# A nanobody against an SCP2 domain-containing protein

The target was an SCP2 domain-containing protein, a member of a family known for binding lipids.

Target sequence: MNAKEKLRALVEKMNREPAHIAEEKDRVFQFDLKESGSIQVQFKDGKAYMIEEATEEPNVTLKMNDESFIKMLNDDLNTTMAFMSGKLKVDGSMGLAMKLQQLVKEYKEVS

The starting binder was a nanobody (VHH) of 124 residues.

Starting sequence: QVQLQESGGGLVQAGGSLRLSCATSTHLSSLIGVAWFRQAPGKEREFVAVLVWALDATDYANSVKNRFTISRDNAKNTVYLQMNSLKPEDTAVYYCAALEKGDPPRYPSTYNNWGQGTQVTVSS

Folding the sequences together gives this model.
Amino acid sequence: MNAKEKLRALVEKMNREPAHIAEEKDRVFQFDLKESGSIQVQFKDGKAYMIEEATEEPNVTLKMNDESFIKMLNDDLNTTMAFMSGKLKVDGSMGLAMKLQQLVKEYKEVS
Amino acid sequence: QVQLQESGGGLVQAGGSLRLSCATSTHLSSLIGVAWFRQAPGKEREFVAVLVWALDATDYANSVKNRFTISRDNAKNTVYLQMNSLKPEDTAVYYCAALEKGDPPRYPSTYNNWGQGTQVTVSS
């Protein structure tokens, strides 16, 4: 699956089993992917929305290549090491970047 | 704007140790981290070490790994670079720089706020 397909699958999974996002504050995560361009995920009222044209004001922007993004969605990317090595740039809250990593880990257990 | 002041440089014999200090004008919590760079005569400024407290993580240049240790004292708003087993090739001006945004910490272009530098000279 490519980066967009992987993200779409995660967002669909979140909405099927919304327990892990039910208490998430309304937020916009932006992903600036070197190959696929900018994509957003909006959390609103306990649901997740994939926005393929970056039209919303982001609370945090994560910048990386598509390969690293796919690894992150597979819980195969150490986000700290990616940041330290320069594979990941974070514009905005580091706490939100860590929160995303935790959400990905939680949804790894969801079929 | 954050201001940084290095101290602790000097002349030391090869195999010796020094501890550099980087005092900041603000609470360390207002920064993401602090990095150390060094510049030898005729060379470009090169990465030495970084401490990123938001991630509780450190990183080091390969040339100093296992010899240098970066740490901090929040009460004193100070970051330290403990330099052990010093070699003549460690001779340089050492600069600290404030990591204020989530840009990659190894690149000098990431940093807008630098100290004035402290000279370290390692004699054979």

The target site combined helical residues (T80, F83, M84, M94, G95, M98), strand residues (K89, V90) and loop residues (G86, L88, G92). The nanobody approached it mainly through CDR2 and CDR3. Residues are numbered sequentially along each chain, not by an antibody scheme. All structures and outcomes were computed, and none was confirmed by experiment. Each mutant was made from the best design so far, called the template.

## G102A

Binder G102, in CDR3, formed a backbone-to-backbone hydrogen bond with target V90. Replacing it with alanine reduced predicted target engagement. The mutant had no reliable pose and was set aside. A methyl group may have offered too little contact to repay the loss of glycine's flexibility.

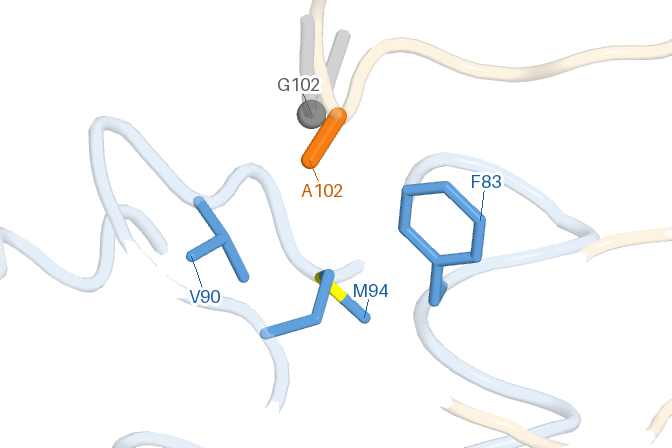
G102A beside target F83, V90 and M94, with the old side chain gray, the new one orange and target residues blue. Throughout, dashed lines are the polar contacts of just the one model drawn; a bond that most other predictions lack is treated as absent in the text.

## G102K

The same glycine, hydrogen-bonded to target V90, was next changed to lysine. G102K made predicted binding weaker, and the template stood. No dependable binding geometry emerged, but a charged side chain plausibly suited the nonpolar neighborhood of target F83, V90 and M94 poorly.

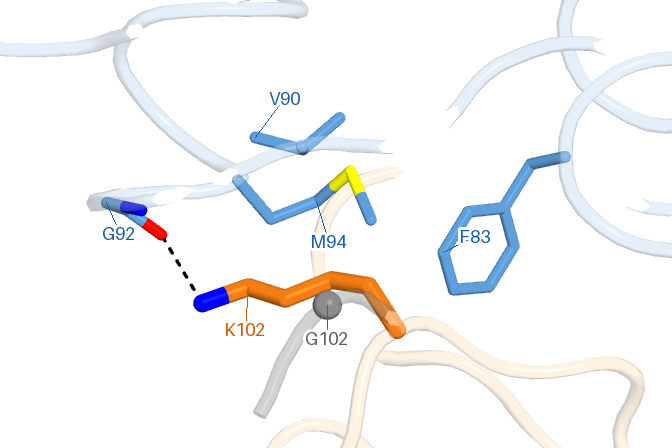
G102K with target F83, V90, G92 and M94.

## G102L, D103S and R106H

Three CDR3 residues changed together. G102 had supplied the bond to target V90, D103 had lain against target K89 and formed a salt bridge with it, and R106 had grazed target M84. The computed call for this mutant was that binding went down. Its placement was uncertain, and the loss could not be assigned to any one substitution.

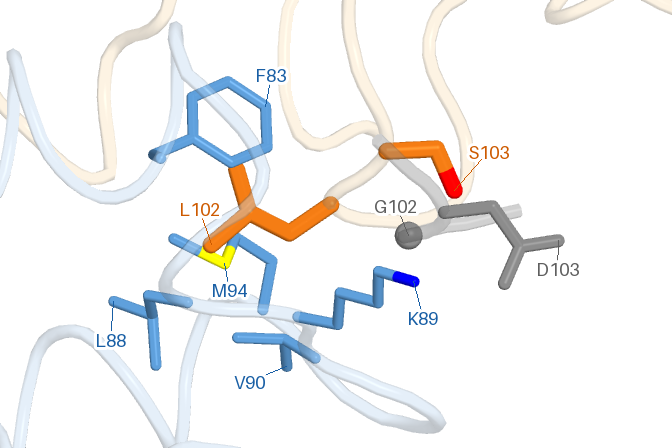
G102L and D103S with target F83, L88, K89, V90 and M94.

## W53P

Binder W53, in CDR2, had no lasting contact with the target. Versus the template, W53P was predicted to be the weaker binder. The mutant could not be placed with confidence. Proline restricts the backbone and removes an amide hydrogen, so it may have distorted the loop that presented V52, A54 and L55.

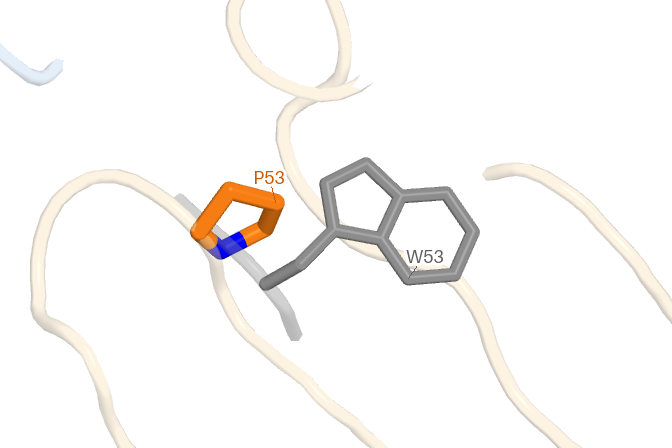
W53P, with no target residue close enough to be drawn.

## D103G

This substitution removed the binder side chain that paired with target K89. The predicted outcome was a wash, and the template was retained. Although the mutant's pose was uncertain, the result suggested that the salt bridge contributed little, as is common for ion pairs that compete with water.

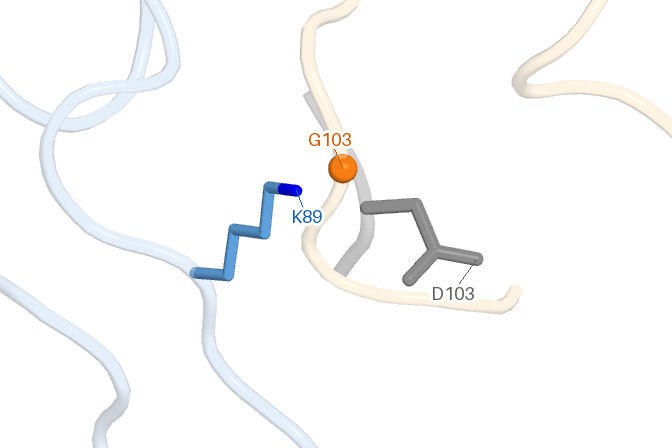
D103G beside target K89.

## D103L

The aspartate that bridged to target K89 was then replaced by leucine. Predicted target engagement improved greatly, and D103L became the template.

L103 made only light contact with target F83 and K89, too little to explain so large a gain by itself. Leucine may have suited the aromatic ring and the hydrocarbon stem of the lysine, while avoiding the cost of stripping water from a carboxylate.

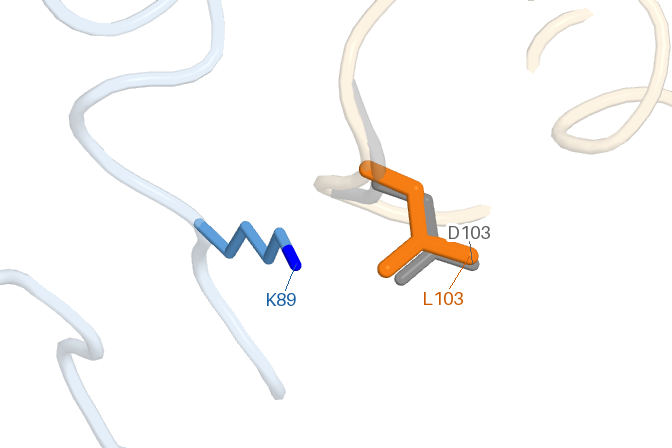
D103L beside target K89.

## Y107H

Binder Y107, in CDR3, brushed target S85. Y107H made predicted binding stronger and was carried forward with D103L. The histidine had no persistent target contact, so the contacts did not account for the improvement. An indirect effect on CDR3 shape was possible.

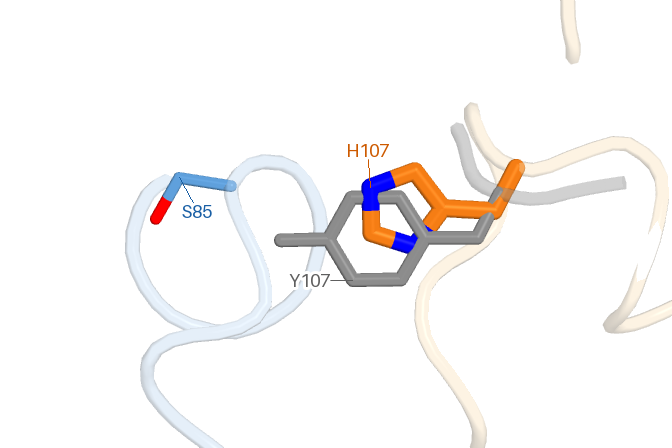
Y107H near target S85.

## D59E, G102M and L103F

In the template, D59 of CDR2 rested against target M84, G102 bonded to V90, and L103 lightly touched F83 and K89. The computed call for the triple mutant was that binding fell sharply. It yielded no trustworthy pose and was dropped. All three side chains had grown, so crowding was conceivable, but none was tested alone.

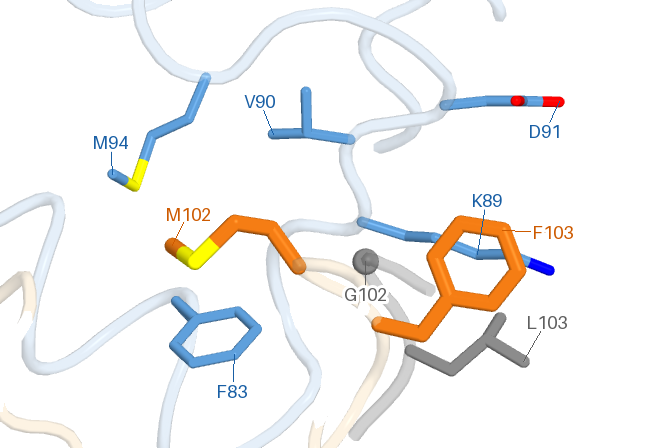
G102M and L103F with target F83, K89, V90, D91 and M94.

## A54G

Binder A54, in CDR2, set its methyl group against target M94. Versus the template, A54G was predicted to bind less well, and alanine stayed. G54 only skimmed target M94 and M98. Removing the methyl probably cost nonpolar contact and may also have loosened the loop.

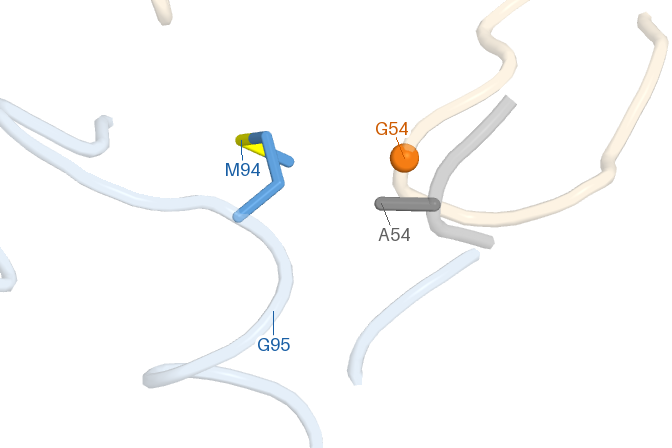
A54G with target M94 and G95.

## L99I

Binder L99, in CDR3, lay against the ring of target F83. The predicted outcome of changing it to isoleucine was a large loss. No reliable pose remained, and leucine was kept. The two residues have the same size and similar hydrophobicity, which pointed to shape: isoleucine branches at the β-carbon and may have crowded its own backbone or failed to meet the ring.

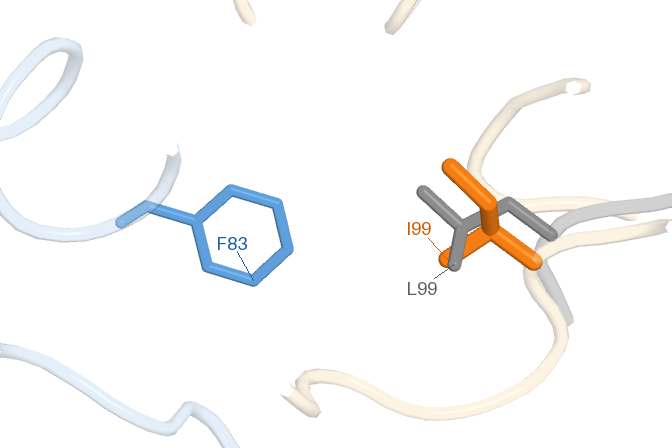
L99I beside target F83.

## G102W

Binder G102, still hydrogen-bonded to target V90, was replaced by tryptophan. Predicted target engagement improved, and G102W joined the template.

W102 preserved the backbone bond and added side-chain contact with target F83, V90 and M94. The interface also shifted. Binder A57 gained contact with target M84 and L103 settled against K89, while V50 and D59 lost M84 and A54 lost M94. The broad indole probably covered this nonpolar patch in a way that alanine and lysine could not, although those two had been tested on an earlier template.

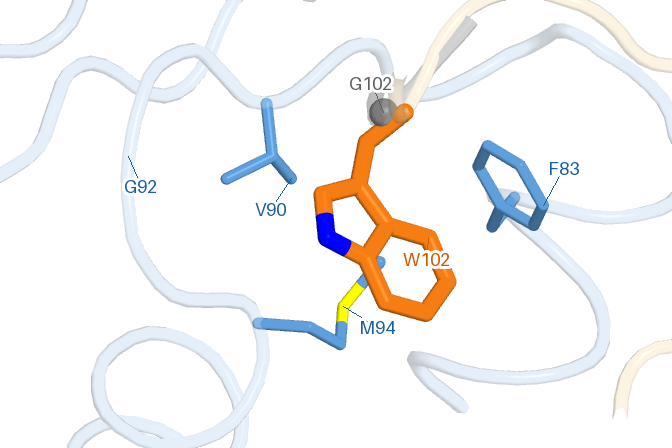
G102W with target F83, V90, G92 and M94.

## L103I

Binder L103 now lay along target K89. L103I made predicted binding much weaker and was discarded. I103 still contacted K89, so the contacts left the loss unexplained. As at position 99, branching close to the backbone may have disturbed the loop, here directly beside W102.

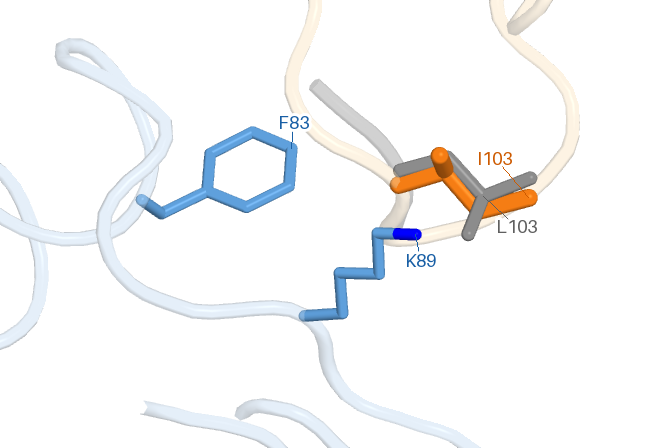
L103I with target F83 and K89.

## I32F, V34M and A54I

I32 and V34 lay in CDR1 and A54 in CDR2, and none had a steady target contact in this template. The computed call for the three substitutions together was that binding went up, and all were carried forward.

I54 reached target M94 and M98, while F32 and M34 made no lasting contact. Binder L55 also gained contact with M94, and W102 formed a hydrogen bond to the backbone of target G92. A larger aliphatic group at position 54 plausibly suited the two methionines, in keeping with the A54G result. It was not tested alone, however, and the CDR1 changes may have helped indirectly.

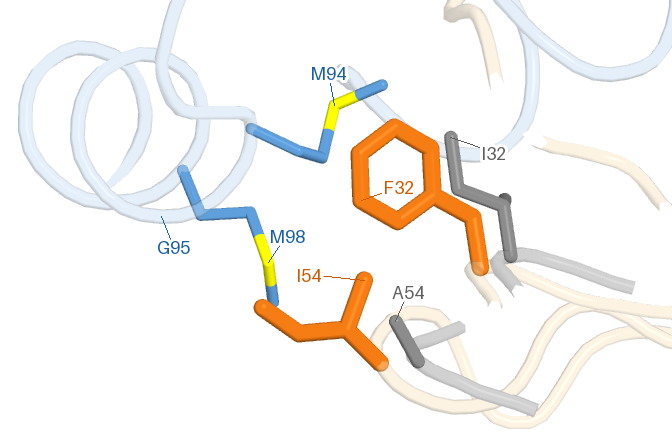
A54I and I32F with target M94, G95 and M98.

## L55S, W102M and P104Q

Binder L55 contacted target T80, F83, M94 and M98. W102 covered F83, V90 and M94 and hydrogen-bonded to the V90 and G92 backbones, while P104 rested against G86 and K89. Versus the template, the triple mutant was predicted to be by far the weaker binder. It had no credible pose and was set aside. Losing an aliphatic anchor, the indole and a rigid proline at once probably undermined both loops, though their shares could not be separated.

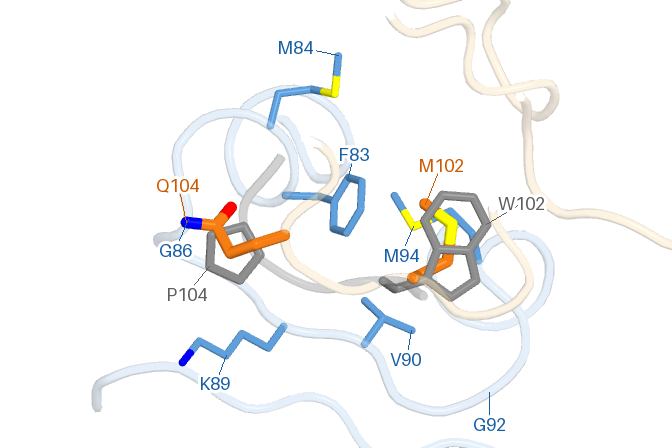
W102M and P104Q with target F83, M84, G86, K89, V90, G92 and M94.

## I54G, W102G and L103G

Three binder residues became glycine: I54, which contacted target M94 and M98; W102, which spanned F83, V90, G92 and M94; and L103, which lay along K89. The predicted outcome was a heavy loss, and the template stood.

G102 kept only the backbone bond to V90. G54 grazed M94, and G103 grazed F83 and K89. Binder F32 gained contact with target M94 and V52 with F83, while A57 lost M84. The surviving bond and new contacts apparently could not replace the combined nonpolar surface of three side chains.

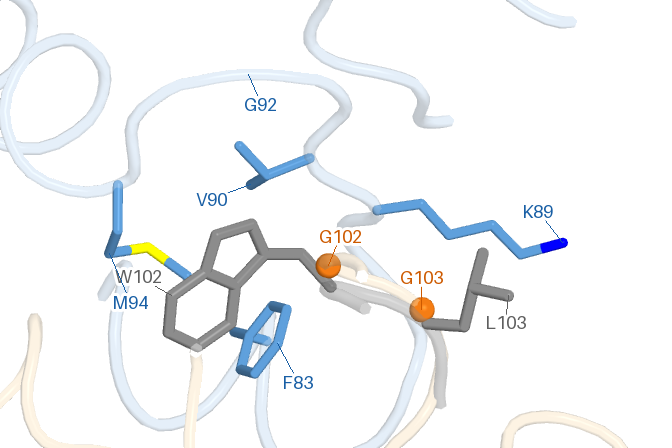
W102G and L103G with target F83, K89, V90, G92 and M94.

## V52I

Binder V52, in CDR2, sat against target M84. Lengthening it to isoleucine greatly reduced predicted target engagement, and valine was retained. I52 touched both F83 and M84, so the added contact did not explain the result. The extra carbon may have overfilled a snug space and displaced neighboring residues.

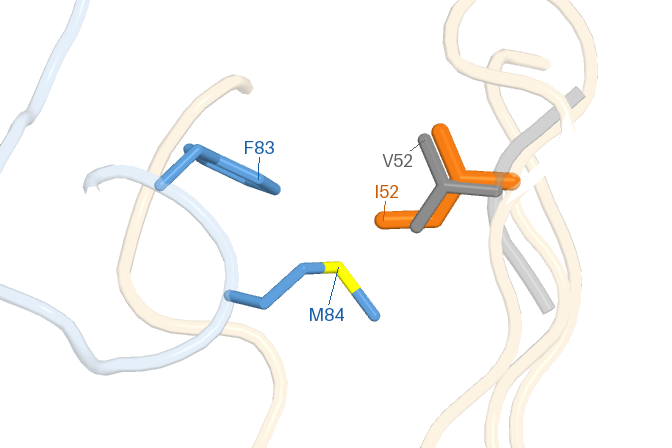
V52I with target F83 and M84.

## The final design

The best design overall carried I32F, V34M, A54I, G102W, D103L and Y107H. It was predicted to bind far better than the starting nanobody, and its interface was modelled with confidence.

Final sequence: QVQLQESGGGLVQAGGSLRLSCATSTHLSSLFGMAWFRQAPGKEREFVAVLVWILDATDYANSVKNRFTISRDNAKNTVYLQMNSLKPEDTAVYYCAALEKWLPPRHPSTYNNWGQGTQVTVSS

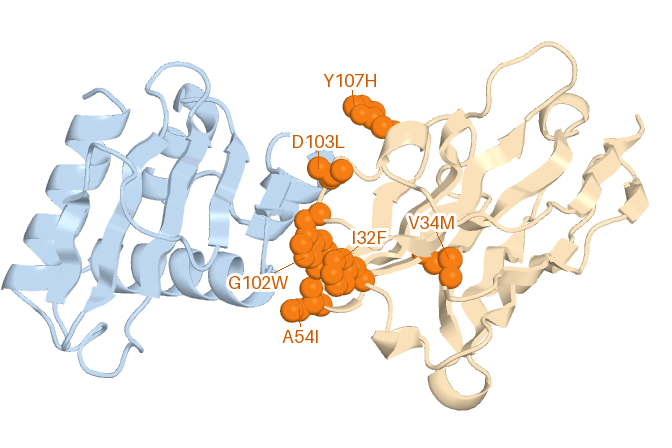
The final complex, with the target pale blue, the binder pale orange and side chains that differ from the start as orange spheres.

## What the target wants from a binder

The predictions favored well-fitted nonpolar side chains around target F83 and the methionines M84, M94 and M98. In CDR2, these were V52 and A57 against M84, I54 against M94 and M98, and L55 across T80, F83, M94 and M98. Position 54 seemed to reward aliphatic bulk, although isoleucine arrived with two other substitutions.

In CDR3, the models favored leucine at 99 against target F83, and tryptophan at 102, where it covered F83, V90 and M94 and hydrogen-bonded to the V90 and G92 backbones. Beside target K89, leucine at 103 was preferred to a salt-bridging aspartate. Binder P104 and P105 completed the surface, meeting G86 and K89, and F83 and M84, respectively, though neither was varied alone. Histidine at 107 was favored without an evident contact.

The predictions argued against alanine or lysine at 102, proline at 53, glycine at 54, and stripping several interface side chains at once. They also showed that hydrophobicity was not enough: isoleucine at 52, 99 or 103 caused a large predicted loss each time, suggesting that side-chain length and branching had to match each position.